# Reading the interface of a minibinder, substitution by substitution

The starting design is a helical minibinder of 68 residues, set against a zinc/iron-chelating domain-containing protein from Spirochaetota.

Target sequence: MHELTQEEIITKLEKRDFKCQQCSRCCRKEPGIVMLTEEDFENARRNLEMTAKDFLSQCCREVYRDSETLVGLIEKKNYDCIFWSDGCIIYEDRPLQCRTFPFWPYLVEDDDAWFYEKNRCPGLNKPGTFTTEQKLDFYNKENDAVYKKWPAKN

Starting design: MDEERVERLFRSQRSEVRRFFVMRPFIAQMGEYDPDLQDEAYRYAREGEFEKAMELVREFIRRMRRAQ

Predicted structure:
């Protein structure tokens, strides 16, 4: 499979409309596998007025990805995100992963991925207000994200 | 639902987490037909057992094809 040029990515983004329908499917009843950057971790814990130690132990879990162990958010027993409570309680400080959806590289780059994602998210292909430049910013931020590694045991 | 397109999409992903993200629309659909299968797939994914979750997605796709 051939890597897309920036021009090809921009062309894909121009065709990708999105408007959140507030259905809560991205936060509820399925594992979000929400990985946190260092910035996401700090923003969320400050929003909740928690120390780093308490936030890690009470709100985070290990996420295994290939050969890494990363910091992610806890899913409840029913797979709801820990921060879902009639809305996201940290909405203004949502993790990068949540803020950039659906303009993630694999969804933008692959027409089949986008096509099938509509079965899960009703906001795909709805007329939205994001400019192509804003969509590209989301794409690049997710593509360049460096996720926080789970602390080494001491 | 085209098993070959889904398999290609799954195999083309660069990481295990992206493979799970690709599977999520199909696992979501399972809930309409077999909630227990859906829960099993979600349990595998939460534990990082993405290939096992994909086997359940393949089973679901084949089951839906037979029902047509």
């Amino acid at each position: 499979m051939h890597e897309l040029t920036q021009e090809e990515i921009i062309t894909k983004l121009e065709k990708r409309d999105f408007k959140c329908q507030q259905c809560s499917r991205c936060c509820r009843k399925e594992p979000g596998i929400v990985m946190l950057t260092e910035e996401d971790f700090e923003n969320a814990r400050r929003n909740l007025e928690m120390t780093a130690k308490d936030f890690l132990s009470q709100c985070c879990r290990e996420v295994y990805r290939d050969s890494e162990t990363l910091v992610g958010l806890i899913e409840k027993k029913n797979y709801d995100c820990i921060f879902w409570s009639d809305g996201c309680i940290i909405y203004e400080d949502r993790p990068l992963q949540c803020r950039t959806f659906p303009f993630w590289p694999y969804l933008v780059e692959d027409d089949d991925a986008w096509f099938y994602e509509k079965n899960r998210c009703p906001g795909l292909n709805k007329p939205g207000t994001f400019t192509t430049e804003q969509k590209l910013d989301f794409y690049n931020k997710e593509n360049d994200a460096v996720y926080k590694k789970w602390p080494a045991k001491n | 639902m085209d098993e070959e397109r889904v398999e290609r999409l799954f195999r083309s992903q660069r990481s295990e987490v992206r493979r799970f993200f690709v599977m999520r629309p199909f696992i979501a659909q399972m809930g309409e037909y077999d909630p227990d299968l859906q829960d099993e797939a979600y349990r595998y994914a939460r534990e990082g057992e993405f290939e096992k979750a994909m086997e359940l997605v393949r089973e679901f796709i084949r089951r839906m094809r037979r029902a047509q």

The binder's first helix brings Arg5 and Arg8 to an acidic patch formed by target Asp110 and Asp112. Its second helix lays Val17, Phe20, Phe21, Val22, Pro25 and Phe26 across a surface that includes target Ile33, Trp104, Tyr106 and Tyr116. From the third helix, Tyr42 and Arg46 reach target Glu30, Glu75 and Tyr79.

All structures and outcomes here are computed predictions, untested by experiment. Each step is compared with the parent, meaning the best design so far. Residues belong to the binder unless marked as the target's.

## Step 1: glutamine in place of Arg14, serine in place of Glu16

Q: Is the Gln14/Ser16 variant predicted to bind more strongly than the parent?

A: Yes, more strongly, and it becomes the parent. Glu16, at the start of the second helix, holds a negative charge beside target Asp66. Serine removes that charge, keeps the backbone hydrogen bonds and adds a bond to the aspartate. In the preceding loop, Arg14 has no stable partner and Gln14 only grazes Asp66. Relief of repulsion is a plausible cause, though the substitutions are not separated.

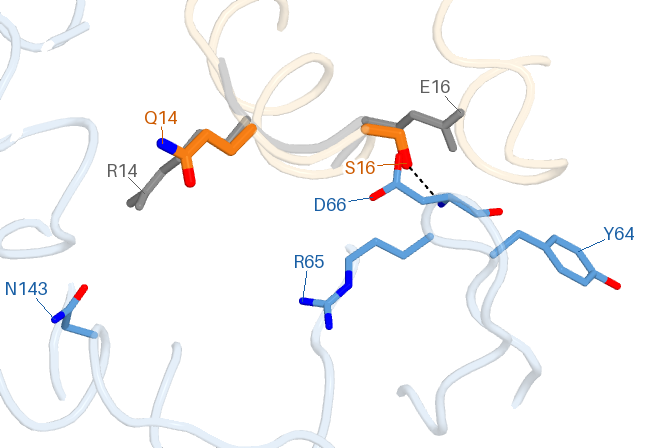
Serine in place of Glu16 and glutamine in place of Arg14 near target Tyr64, Arg65 and Asp66, with old side chains gray, new ones orange and target residues blue. In every panel, a dashed line is a polar contact in that particular model; the text counts only contacts that most of the models share.

## Step 2: isoleucine in place of Val17, asparagine in place of Arg24

Q: In the prediction, does this pair help, hurt or make no difference?

A: It hurts. Ile17 meets the same target residues as valine: Ile33, Met35 and Arg65. The short, neutral Asn24 escapes arginine's repulsion with target Arg120 but gives up its salt bridge to target Glu30, and Tyr42 loses its hydrogen bond there too. Either these losses or the added bulk at 17 could be responsible.

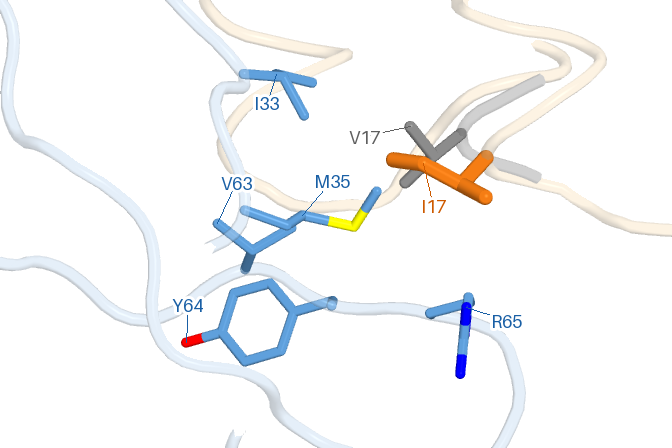
Isoleucine in place of Val17, beside target Ile33, Met35 and Arg65.

## Step 3: tryptophan in place of Ser15, serine in place of Pro25

Q: Should the Trp15/Ser25 variant be expected to bind worse than the parent?

A: No, about the same, so the parent stays. In the loop, Trp15 rests on target Asp66 instead of Arg65. In the second helix, Ser25 keeps proline's contact with target Tyr116, leaves Arg120 and gains a backbone hydrogen bond to target Asn119. Arg24 loses its salt bridge, so gains and losses may cancel.

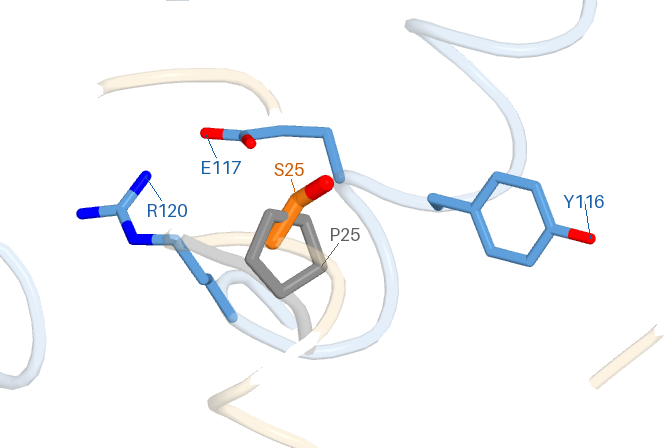
Serine in place of Pro25, near target Tyr116, Glu117 and Arg120.

## Step 4: lysine in place of Ser12, alanine in place of Pro25

Q: What consequence do Lys12 and Ala25 have for modelled binding?

A: It becomes stronger, and both are carried forward. Ser12, in the first helix, hardly reaches the target, whereas the long, positive lysine lies against target Met1 and forms a salt bridge with target Asp110. Ala25 stays on target Tyr116, bonds through its backbone to target Asn119, and should suit a helix better than proline. Both may contribute, although Arg24 again loses its salt bridge. Ser16 now hydrogen-bonds to the backbone of target Tyr64.

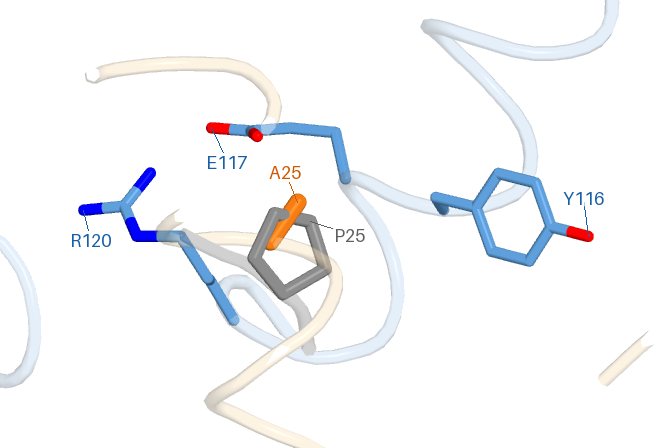
Alanine in place of Pro25, near target Tyr116, Glu117 and Arg120.

## Step 5: arginine in place of Gln14, lysine in place of Gln29

Q: Is the Arg14/Lys29 variant predicted to be a stronger binder than the parent?

A: No, far weaker. Arg14 finds a salt bridge with target Glu3. Lys29, late in the second helix, lies on target Tyr116, whereas glutamine only brushes target Asn119. The whole binder shifts: Arg8 loses its bridges to target Asp110 and Asp112, and Val6 leaves Tyr116. The new contacts apparently cannot make up for that displacement.

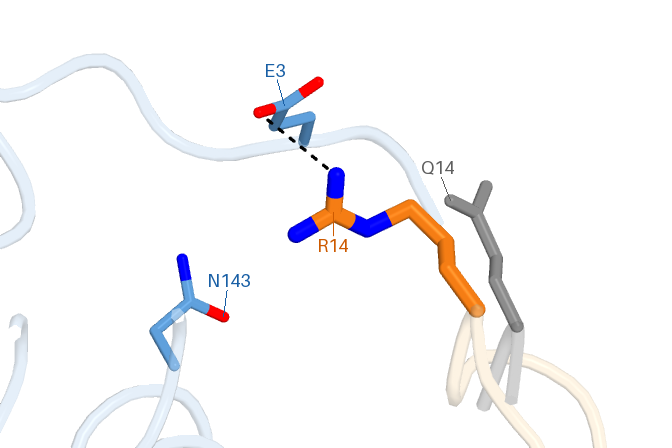
Arginine in place of Gln14, with target Glu3 and Asn143 and the parent overlaid on the variant's pose.

## Step 6: aspartate in place of Ser15, leucine in place of Phe26

Q: How does this pair rate in the prediction: helpful, harmful or neutral?

A: Neutral, and neither is kept. Asp15 lies against target Arg65, which serine only skims, but also brings its charge near target Asp66. Leu26 takes over phenylalanine's contact with target Tyr116, suggesting that a nonpolar side chain can serve here without a ring.

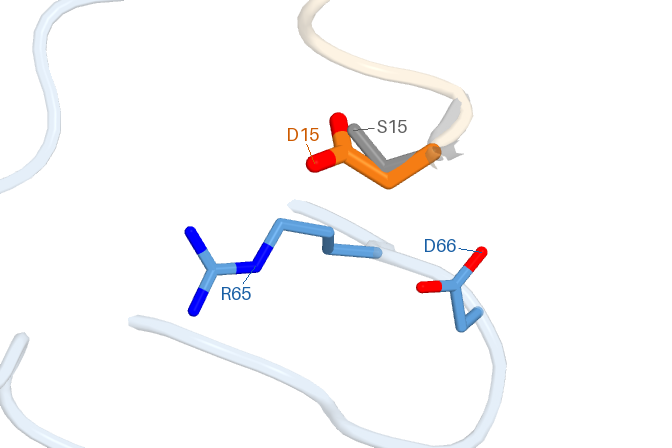
Aspartate in place of Ser15, beside target Arg65 and Asp66.

## Step 7: threonine in place of Arg8, leucine in place of Lys12

Q: Is the Thr8/Leu12 variant expected to bind worse than the parent?

A: Yes, worse. Arg8 bridges to target Asp110 and Asp112, and Lys12 to Asp110. Threonine makes no lasting contact, and leucine only grazes target Met1 and Asp110. The acidic patch seems to need long, positive partners, though each residue's share is unknown.

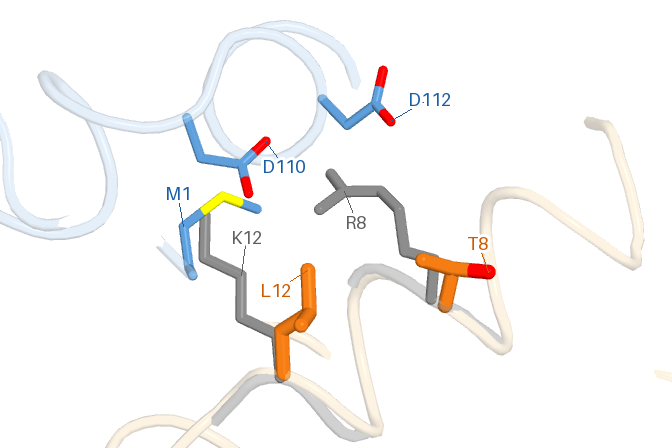
Threonine in place of Arg8 and leucine in place of Lys12, near target Met1, Asp110 and Asp112.

## Step 8: glutamate in place of Phe20, tyrosine in place of Gln29

Q: What happens to predicted binding with Glu20 and Tyr29?

A: It becomes far weaker, and the binder cannot be placed reliably, so its new contacts are unknown. In the parent, Phe20 covers target Pro31, Gly32 and Ile33, while Gln29 is peripheral. Putting a charge on that nonpolar patch is the likelier cause, but tyrosine cannot be excluded.

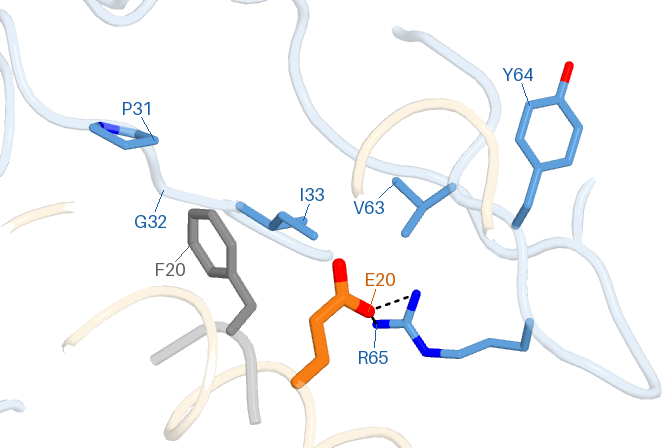
Glutamate in place of Phe20, with target Pro31, Gly32 and Ile33.

## Step 9: arginine in place of Gln14, aspartate in place of Ser15

Q: Does the model make the Arg14/Asp15 variant a stronger binder than the parent?

A: No, an equivalent one. Like glutamine, Arg14 makes only glancing contacts, here with target Glu3 and Asp66, while Asp15 again settles against target Arg65. Arginine at 14 therefore does not always bring the loss seen in step 5.

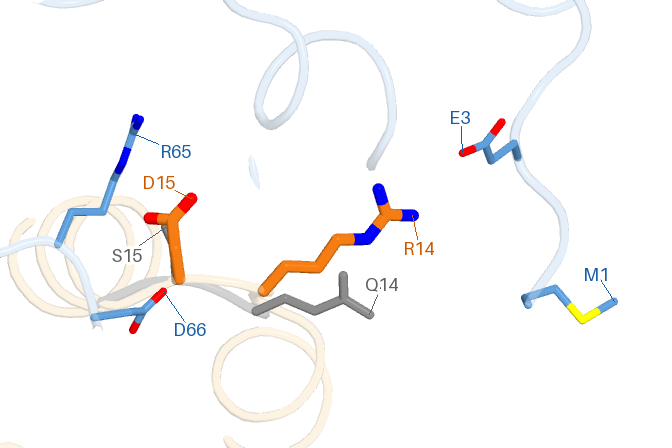
Arginine in place of Gln14 and aspartate in place of Ser15, near target Glu3, Arg65 and Asp66.

## Step 10: aspartate in place of Ser15, glutamate in place of Arg63

Q: Is this pair predicted to help, hurt or be neutral?

A: It is neutral. Position 63, in the fourth helix, has no regular target contact with either charge. Asp15 once more meets target Arg65 without apparent benefit, which suggests a tolerant loop position.

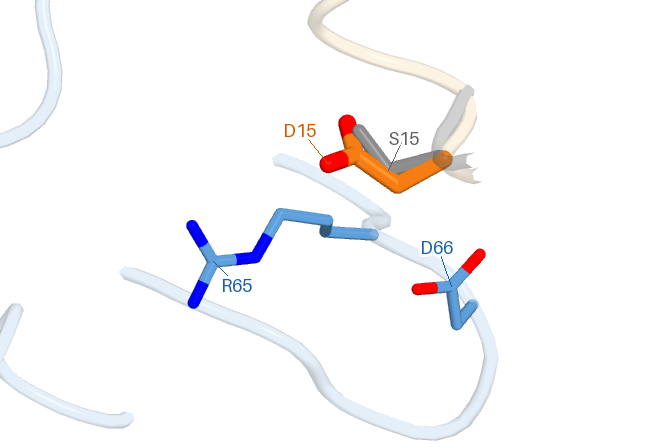
Aspartate in place of Ser15, with target Arg65 and Asp66.

## Step 11: asparagine in place of Gln13, leucine in place of Gln29

Q: Should the Asn13/Leu29 variant bind worse than the parent, by prediction?

A: Yes, worse. Shortening loop residue 13 removes a faint touch on target Tyr106, while Leu29 sits more fully against target Asn119 than glutamine does. These small changes do not explain the loss.

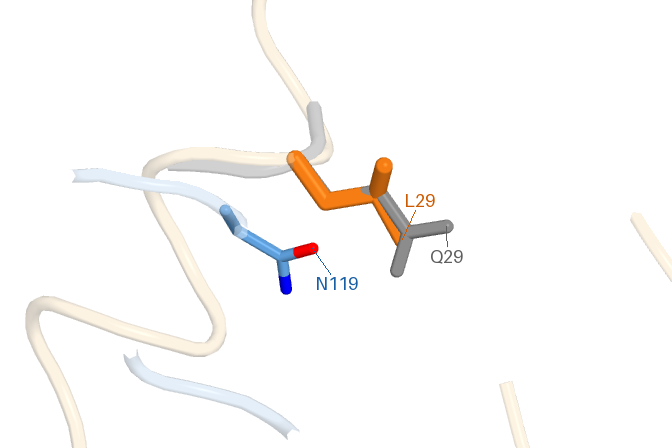
Leucine in place of Gln29, beside target Asn119.

## Step 12: leucine in place of Arg19, leucine in place of Ala28

Q: What effect do Leu19 and Leu28 have on computed binding?

A: It becomes far weaker. Ala28, in the second helix, fits against target Asn119 and Arg120. Leucine keeps only Arg120, and Ala25 loses its bond to Asn119, so extra bulk may push this end of the helix away. Neither residue at 19 holds the target, but arginine could matter to the binder's own fold.

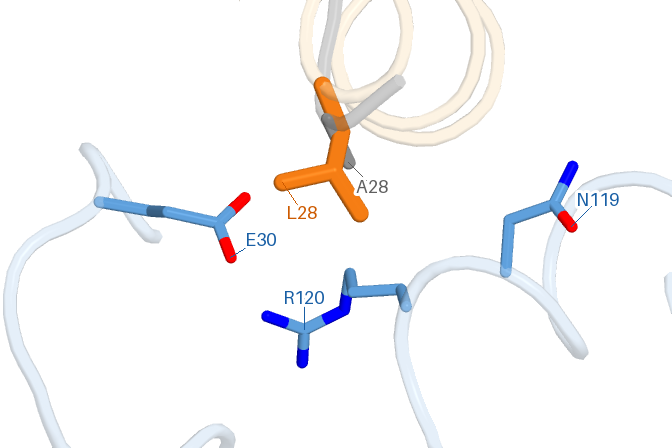
Leucine in place of Ala28, near target Glu30, Asn119 and Arg120.

## Step 13: serine in place of Asp2, phenylalanine in place of Val17

Q: Is stronger binding predicted for the Ser2/Phe17 variant than for the parent?

A: No, weaker. Near the chain's start, either residue at 2 just brushes target Tyr116. Phe17 gains no partners beyond valine's target Ile33, Met35 and Arg65, and neighbouring Ser16 loses its bond to target Tyr64. Together with step 2, this hints that valine already fills the site, though neither step isolates it.

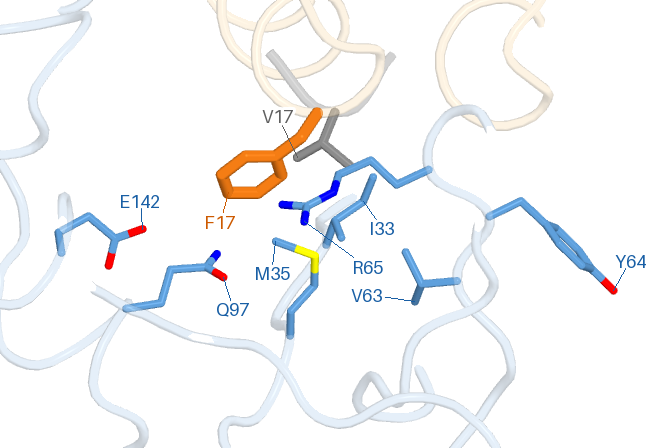
Phenylalanine in place of Val17, among target Ile33, Met35, Tyr64 and Arg65.

## Step 14: lysine in place of Gln29, tyrosine in place of Arg46

Q: Does this pair come out as helpful, harmful or neutral in the model?

A: Neutral. Tyr46 keeps arginine's packing on target Pro31 and Tyr79, shedding both a salt bridge to target Glu75 and a repulsion with target Arg61, which may balance. Lys29 rests on target Asn119. Each substitution from step 5 has now been tolerated in other company, so that loss may depend on their combination.

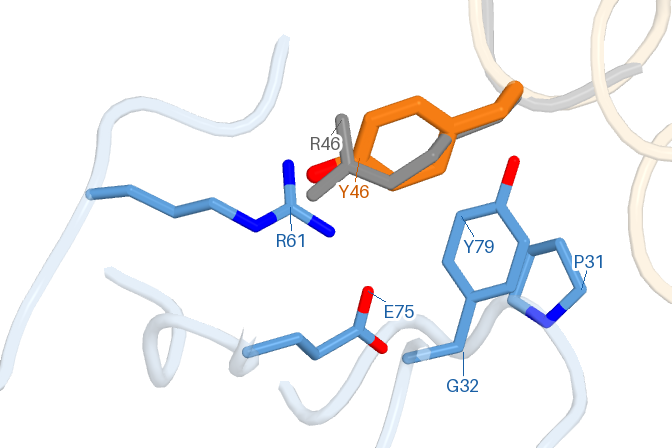
Tyrosine in place of Arg46, near target Pro31, Arg61, Glu75 and Tyr79.

## Step 15: tyrosine in place of Ser16, methionine in place of Gln29

Q: Is the Tyr16/Met29 variant expected to bind worse than the parent?

A: No, about the same. Tyr16 trades serine's bond to target Tyr64 for light contacts with target Ile33, Tyr64 and Asp66, and Met29 lies against target Asn119. Serine's bond thus looks dispensable, unless new packing elsewhere compensates. Like serine, tyrosine puts no negative charge beside Asp66.

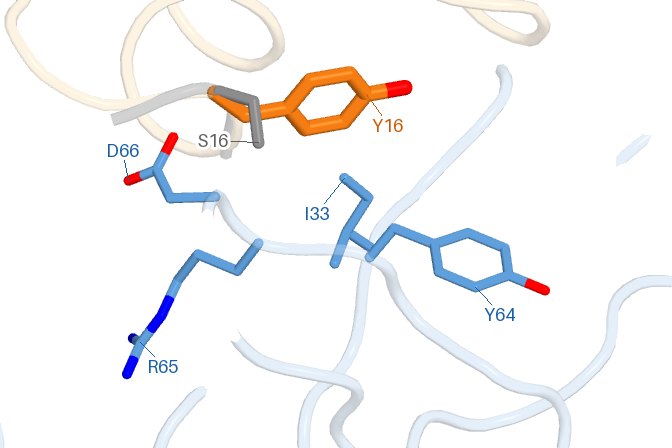
Tyrosine in place of Ser16, near target Ile33, Tyr64 and Asp66.

## Step 16: histidine in place of Arg19, glycine in place of Ala25

Q: What consequence is predicted for binding with His19 and Gly25?

A: It becomes far weaker. Without alanine's methyl group, Gly25 scarcely meets target Tyr116. The backbone bond to target Asn119 goes, as does Ala28's contact there, and glycine may also loosen the helix. His19, like arginine, has no stable target partner, yet both variants lacking Arg19 fare far worse, so glycine cannot take all the blame.

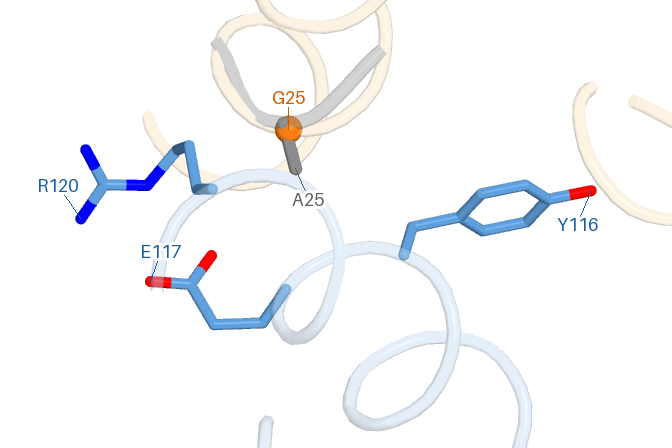
Glycine in place of Ala25, near target Tyr116, Glu117 and Arg120.

## The overall best design

The design from step 4 is the best, carrying Lys12, Gln14, Ser16 and Ala25. It is predicted to bind far better than the starting design, with a confidently modelled interface.

Final design: MDEERVERLFRKQQSSVRRFFVMRAFIAQMGEYDPDLQDEAYRYAREGEFEKAMELVREFIRRMRRAQ

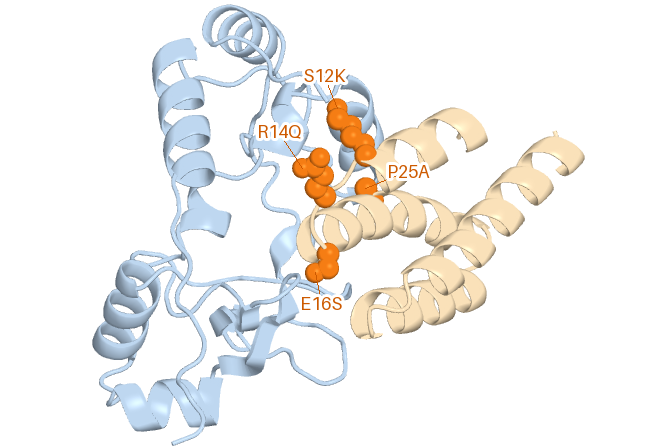
The whole final complex, with the target pale blue, the binder pale orange and the side chains that differ from the start as orange spheres.

## What this target wants from a binder

The predictions favor long, positive side chains at 5, 8 and 12, facing target Asp110 and Asp112, with Val6 and Leu9 packing alongside. They favor a nonpolar face on the second helix: compact valine at 17, phenylalanines at 20 and 21 around target Ile33, Val22 on target Tyr106, and phenylalanine or leucine at 26 on target Tyr116. Alanine suits 25 and 28, close to target Asn119, and an uncharged residue suits 16. Arg24 and Tyr42 meet target Glu30, while arginine or tyrosine at 46 covers target Pro31 and Tyr79. Positions 15 and 63 appear tolerant, and no replacement at 29 accompanies a gain.

Since the substitutions come in pairs, the cautions are inferences. The predictions argue against a negative charge at 16 or 20, extra bulk at 17 or 28, glycine at 25, stripping the positive charges from the first helix, and replacing Arg19 or Arg24.